# Side-chain substitutions in a nanobody designed against nucleoside 2-deoxyribosyltransferase

The target is a bacterial nucleoside 2-deoxyribosyltransferase.

Target sequence: MYFQIIMPVGSNPDAVRKQAMIQGITEFTAIKPHFPRYATEDPVFNLQATLQNLKGASFVLADLSLERPSCYYELGLAEALGKPVYLIAEESTDIHQTASRRLVRFYRGDEEFKNLITKILAEGVGSWENS

Starting nanobody, numbered sequentially along the chain: QVQLQESGGGLVQAGGSLRLSCAASGSIFDIYFMGWYRQAPGKLRELVAAIIKGGLTAYADSVKGRFTISRDNAKNTVYLQMNSLKAEDTAVYYCNAFLRVGDEPSLYWGQGTQVTVSS

The two are predicted to dock like this:
Amino acid sequence: MYFQIIMPVGSNPDAVRKQAMIQGITEFTAIKPHFPRYATEDPVFNLQATLQNLKGASFVLADLSLERPSCYYELGLAEALGKPVYLIAEESTDIHQTASRRLVRFYRGDEEFKNLITKILAEGVGSWENS
Amino acid sequence: QVQLQESGGGLVQAGGSLRLSCAASGSIFDIYFMGWYRQAPGKLRELVAAIIKGGLTAYADSVKGRFTISRDNAKNTVYLQMNSLKAEDTAVYYCNAFLRVGDEPSLYWGQGTQVTVSS
């Protein structure tokens, strides 16, 4: 059981720290984060793998910070597949056109980030049906 | 076999308090997560409060400062202390738990307990 993360990883000094905070929070939940791959690991975008990862995810968490076109592209795929999506961004981030644009939740700093991740995990778990 | 049993619901006047309990029974190896959710007629089920293994808690904005979630690990029981109750808190309250009895964790839901806040 996992949730898919969409976030900026390339040219992002915060990527490792944010991933570590998510991993630390989820360590005790048995709900596994699925992080995006770095371009240095797989420089060719793989649409089939991306779709399979989105289809298998219980929900999707998208951090729209840094306004990356690739993050919006993957978010659009998740929305088209009908996945539950949770949108976050650093305070002052401009949010571009998306189906769930008005539902974006902003955070400032690591403490707000961690509190928001914890809340989203609880909401995502609450949307699962027993079976 | 796991069962979650909610208790403590009922009728209360606005401004009053209730304490909900949810006891998990069965041959439980580990509990990762316990939460309270509520559903009012004609509305979607929403998060009220949750507690994660390791002590992290989450609250809906509408209840923050009024409700407190806690857990008794010895009894596999989660509590929701609800203070300063309002008419808009009227709902069926459901407990859930993400827990393991064998190799894989599963999500379990309680039957629900009615909370009615009269003005």

All structures and binding outcomes here are computed predictions, with no experimental measurement behind them.

## 1. Y32→Q

For Y32→Q, in the binder's CDR1, predicted binding to the target is lower. The tyrosine rests against target loop residues F28, T29 and A30, whereas the glutamine mutant cannot be placed reliably. A flexible amide is probably a poor replacement for a broad ring here. The starting design remains the baseline.

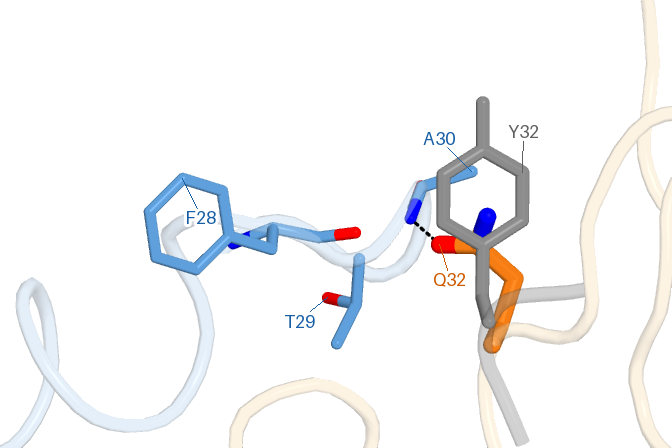
Y32→Q beside target F28, T29 and A30, with the old side chain in gray, the new one in orange and target residues in blue. Here and below, any dashes link polar atoms that lie close in one sampled model; the text follows the consensus of the predictions, so the two can differ.

## 2. L56→Y

The CDR2 substitution L56→Y in the binder is predicted to strengthen binding. Both side chains touch I25 in a target helix, but the ring may cover that surface more fully. Elsewhere, binder W109 gains a hydrogen bond to the backbone of target W128, which could also contribute. This mutant becomes the baseline.

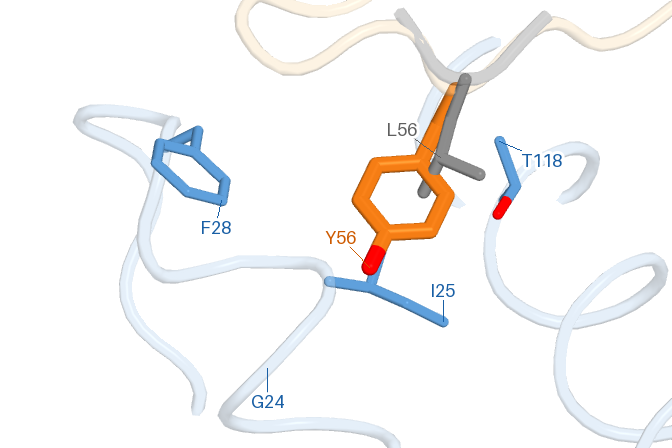
L56→Y with target G24, I25, F28 and T118.

## 3. K53→I

Per the model, binding after K53→I in CDR2 moves downward relative to the baseline. Isoleucine keeps lysine's contact with target F28 and adds T29, but the binder shifts. It gains contacts with target N115 and T118 while losing others, including the salt bridge from binder D61 to target K119. The exchange appears unfavorable, and K53 stays.

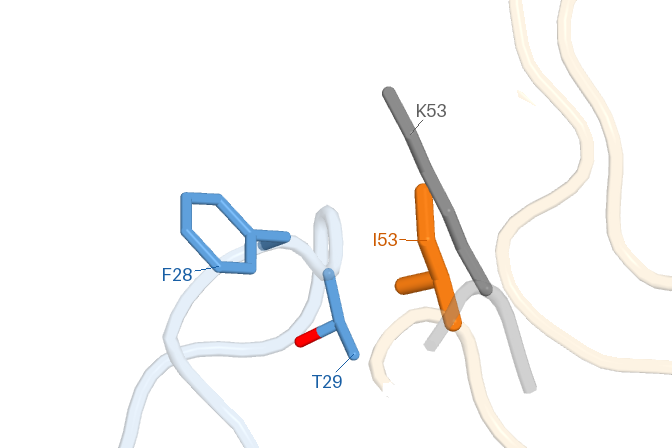
K53→I next to target F28 and T29.

## 4. Y56→F

For Y56→F, computed binding to the target is about steady. Phenylalanine still lies against target I25, while other contacts are gained and lost around the interface. This suggests that the ring, more than its hydroxyl, accounts for tyrosine's advantage over leucine. The baseline retains Y56.

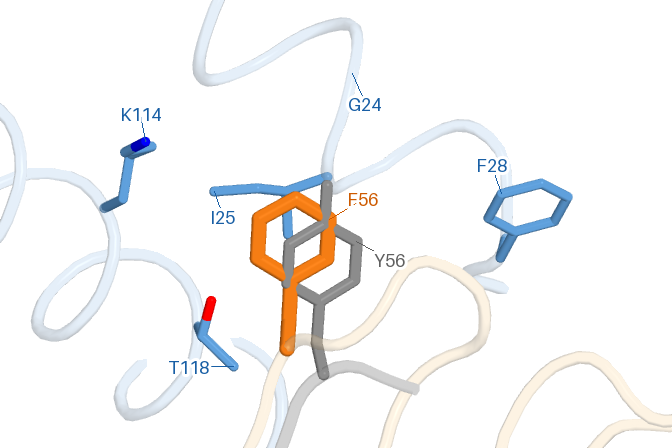
Y56→F among target G24, I25, F28, K114 and T118.

## 5. F33→K

In the binder's CDR1, F33→K greatly weakens predicted binding. Phenylalanine covers A122 and V125 on a target helix. Lysine still touches A122 and hydrogen-bonds to its backbone, but leaves V125. The binder also shifts, losing contacts with target I31 and W128. Placing a charge on this nonpolar patch probably costs more than the hydrogen bond returns, and the substitution is discarded.

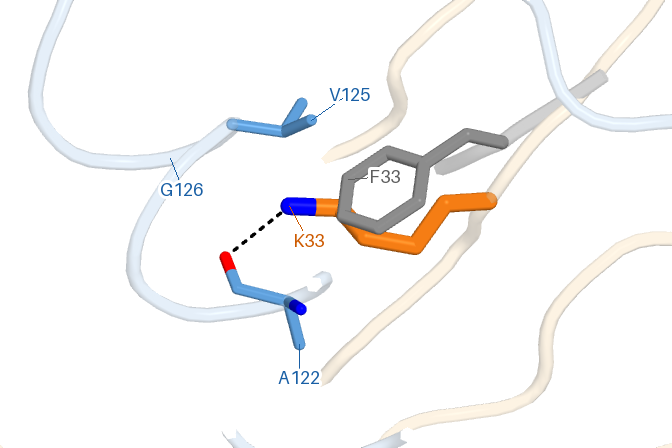
F33→K with target A122, V125 and G126.

## 6. I52→L

Relative to the baseline, modelled binding moves upward after I52→L in CDR2. The side chain trades target loop residue T29 for helical T118. Binder F98 gains target V125 and releases A30, while the D61 salt bridge and the contact between binder Y37 and target G126 disappear. Leucine's different branching may suit the helix, although these mixed changes offer no clear explanation. L52 is carried forward.

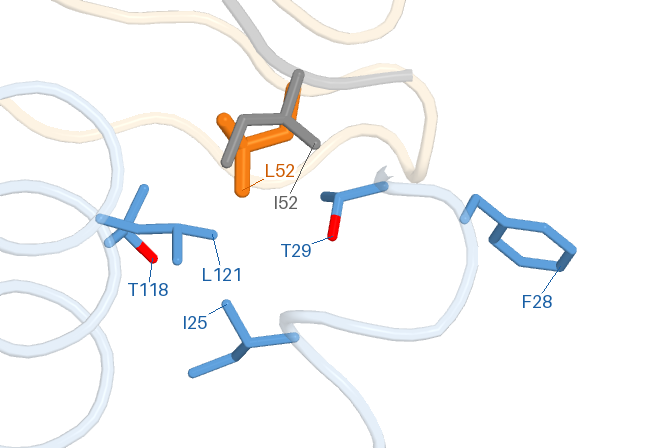
I52→L amid target I25, F28, T29, T118 and L121.

## 7. F98→V

For F98→V, in CDR3, predicted binding is lower. Phenylalanine reaches the hydrophobic target residues M1, I31 and V125, whereas valine only grazes target A30. Although other contacts also rearrange, the simplest reading is that valine is too short to span this patch. F98 is retained.

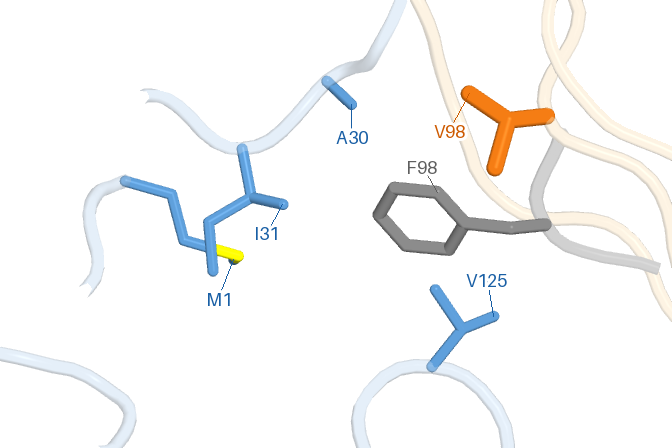
F98→V facing target M1, A30, I31 and V125.

## 8. Y32→L

The CDR1 substitution Y32→L is expected to weaken binding sharply. In the baseline, tyrosine contacts target T29 and A30; with leucine, no dependable bound arrangement emerges. Taken with the glutamine mutant, this suggests that neither polarity nor hydrophobicity alone replaces tyrosine's flat ring against the loop. The baseline is unchanged.

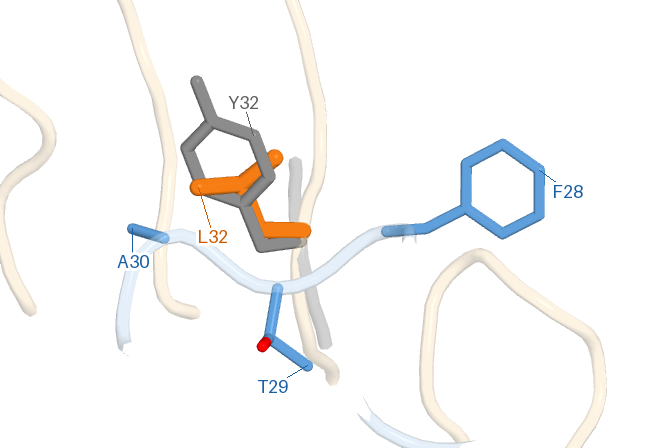
Y32→L alongside target F28, T29 and A30.

## 9. Y56→D

Per the model, binding after Y56→D falls far below the baseline. Tyrosine lies over target G24 and I25, while the aspartate mutant's position on the target is uncertain. A short carboxylate would presumably cover little of this nonpolar surface and shed water without compensation. Y56 stays.

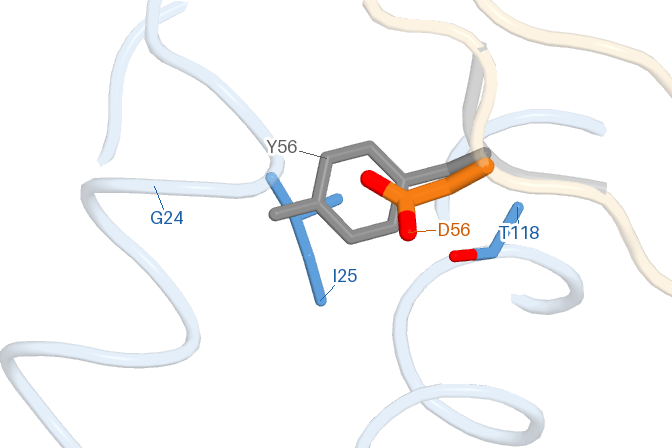
Y56→D near target G24, I25 and T118.

## 10. Y59→W

For Y59→W, in CDR2, predicted binding is essentially steady. Tyrosine only brushes target N115 and K119, and tryptophan makes fuller contact with N115. Extra ring surface against this polar residue apparently adds little, so the substitution is not adopted.

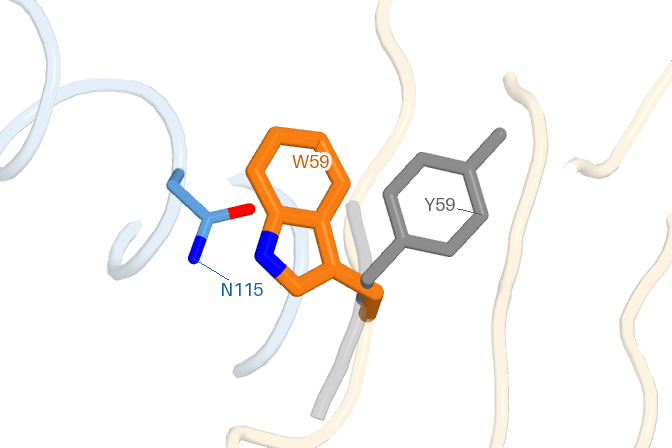
Y59→W beside target N115.

## 11. F98→W

In the binder's CDR3, F98→W weakens computed binding. Tryptophan keeps target M1 but exchanges I31 and V125 for A30, W128 and E129. The salt bridge between binder D61 and target K119 returns, yet does not rescue the mutant. As with valine, losing target I31 and V125 may be the main cost. The baseline keeps F98.

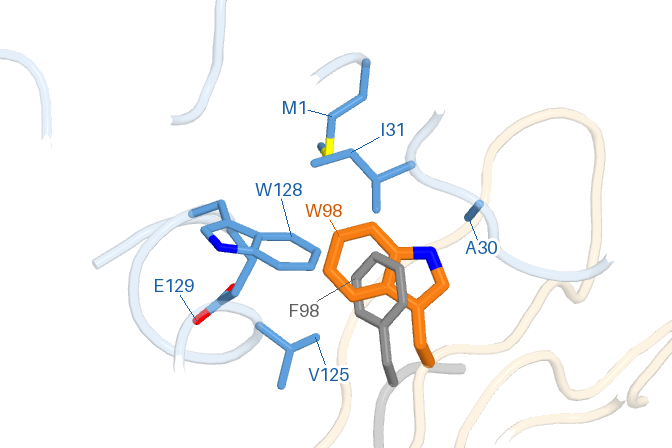
F98→W with target M1, A30, I31, V125, W128 and E129.

## 12. K53→V

Modelled binding after K53→V moves downward from the baseline. Both residues touch target F28, so the contacts do not explain the difference. Valine and isoleucine are both uncharged and β-branched, which hints that lysine's charge or flexibility matters. K53 is again retained.

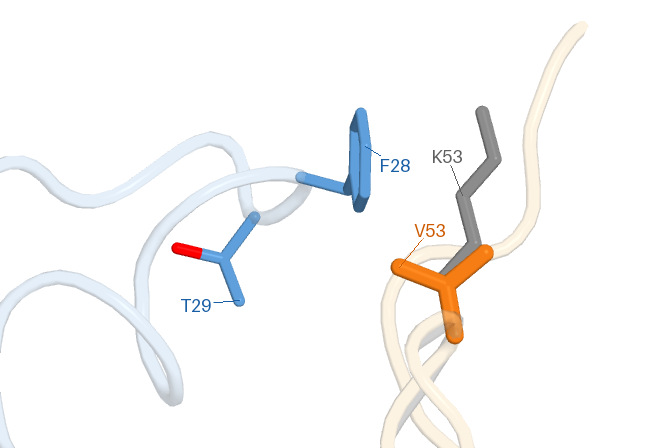
K53→V next to target F28 and T29.

## 13. F33→L

For F33→L, predicted binding to the target is higher. Leucine keeps target A122 and gives up V125, while the backbone of binder Y59 gains a hydrogen bond to target K119. A smaller nonpolar side chain may let the binder settle better against the helix. Lysine also loses V125, so charge seems the likelier cause of that mutant's decline. L33 joins the baseline.

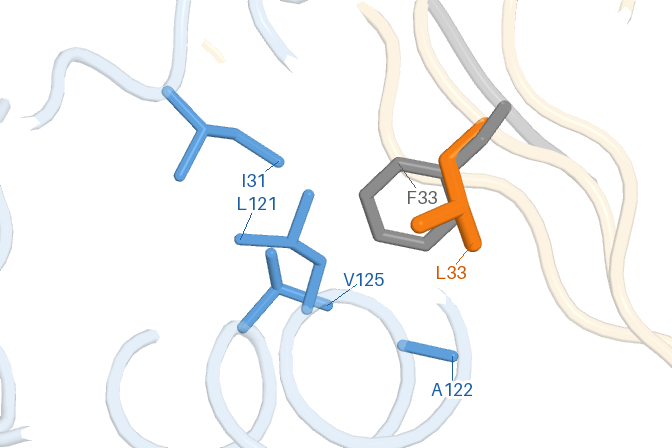
F33→L among target I31, L121, A122 and V125.

## 14. L52→Y

The CDR2 substitution L52→Y severely weakens predicted binding. Leucine now sits between target I25 and T118, and the tyrosine mutant yields no trustworthy complex. The space between these helical residues is probably too narrow for a large, rigid ring. L52 remains.

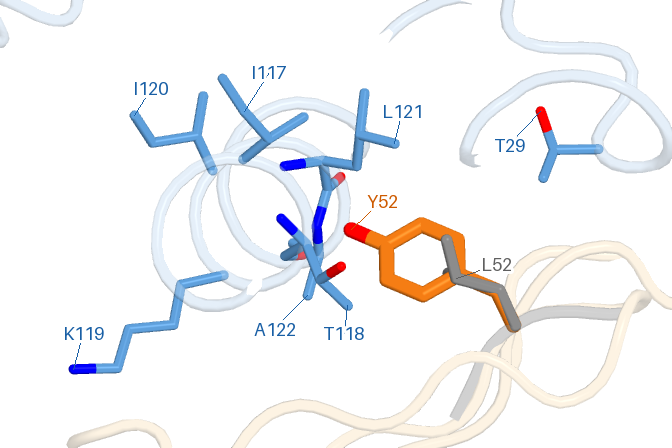
L52→Y laid onto the baseline's pose, with target T29 and I117 through A122.

## 15. L52→I

Per the model, binding after L52→I moves neither clearly up nor down relative to the baseline. Isoleucine keeps target T118 and touches L121 instead of I25, and the hydrogen bond from binder Y59 to target K119 is lost. Leucine's earlier advantage may therefore depend on its surroundings, which now include binder L33. The baseline keeps leucine.

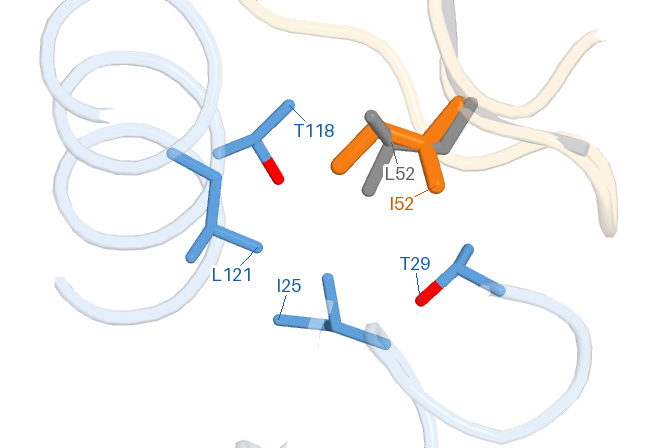
L52→I with target I25, T29, T118 and L121.

## 16. Y59→F

For Y59→F, expected binding is about steady. Both residues hydrogen-bond to target N115 and K119 through their own backbone, which plausibly makes the side-chain hydroxyl dispensable. Y59 is left in place.

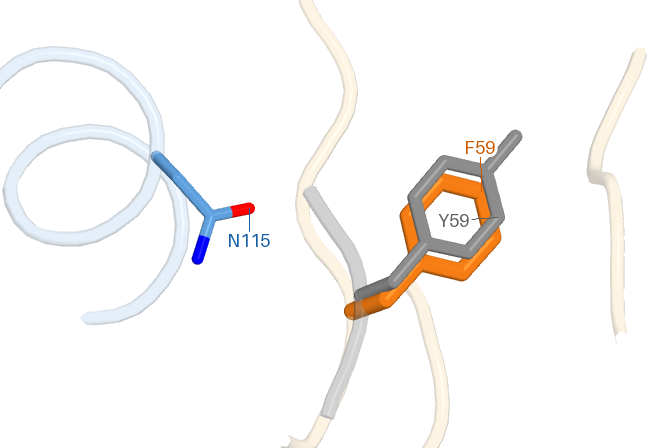
Y59→F beside target N115.

## The final design and what the target favors

The best design carries L56→Y, I52→L and F33→L. It is predicted to bind far better than the starting nanobody, and its interface is modelled with confidence.

Final sequence: QVQLQESGGGLVQAGGSLRLSCAASGSIFDIYLMGWYRQAPGKLRELVAAILKGGYTAYADSVKGRFTISRDNAKNTVYLQMNSLKAEDTAVYYCNAFLRVGDEPSLYWGQGTQVTVSS

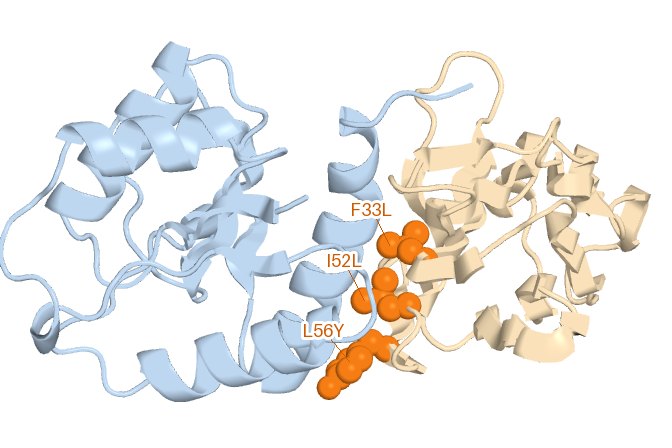
The final complex, with the target in pale blue, the binder in pale orange and the side chains changed by F33→L, I52→L and L56→Y as orange spheres.

The predictions favor closely sized, largely nonpolar side chains against the target's helices. Binder position 56 prefers an aromatic ring over target G24 and I25, with tyrosine and phenylalanine about equal. Position 52 suits an aliphatic residue against target T118, with leucine matching or exceeding isoleucine depending on context. Position 33 does best with leucine against target A122.

Along the target's loops, the predictions favor keeping binder Y32 against target T29 and A30, and binder K53 against target F28. Binder F98 links loop and helix through target M1, I31, V125 and W128. Position 59 appears to act through its backbone and accepts each aromatic residue tried. Binder Y37, L47, A58, D61 and L107 complete the interface, with Y37 hydrogen-bonded to the backbone of target A122 and D61 paired with target K119, although no mutant tests their importance.

The substitutions most disfavored by the predictions put a charge on the nonpolar patches (lysine at binder position 33, aspartate at 56), a bulky tyrosine at 52, or leucine at 32. Also best avoided are glutamine at 32, β-branched hydrophobic residues at 53, and either shrinking F98 to valine or enlarging it to tryptophan.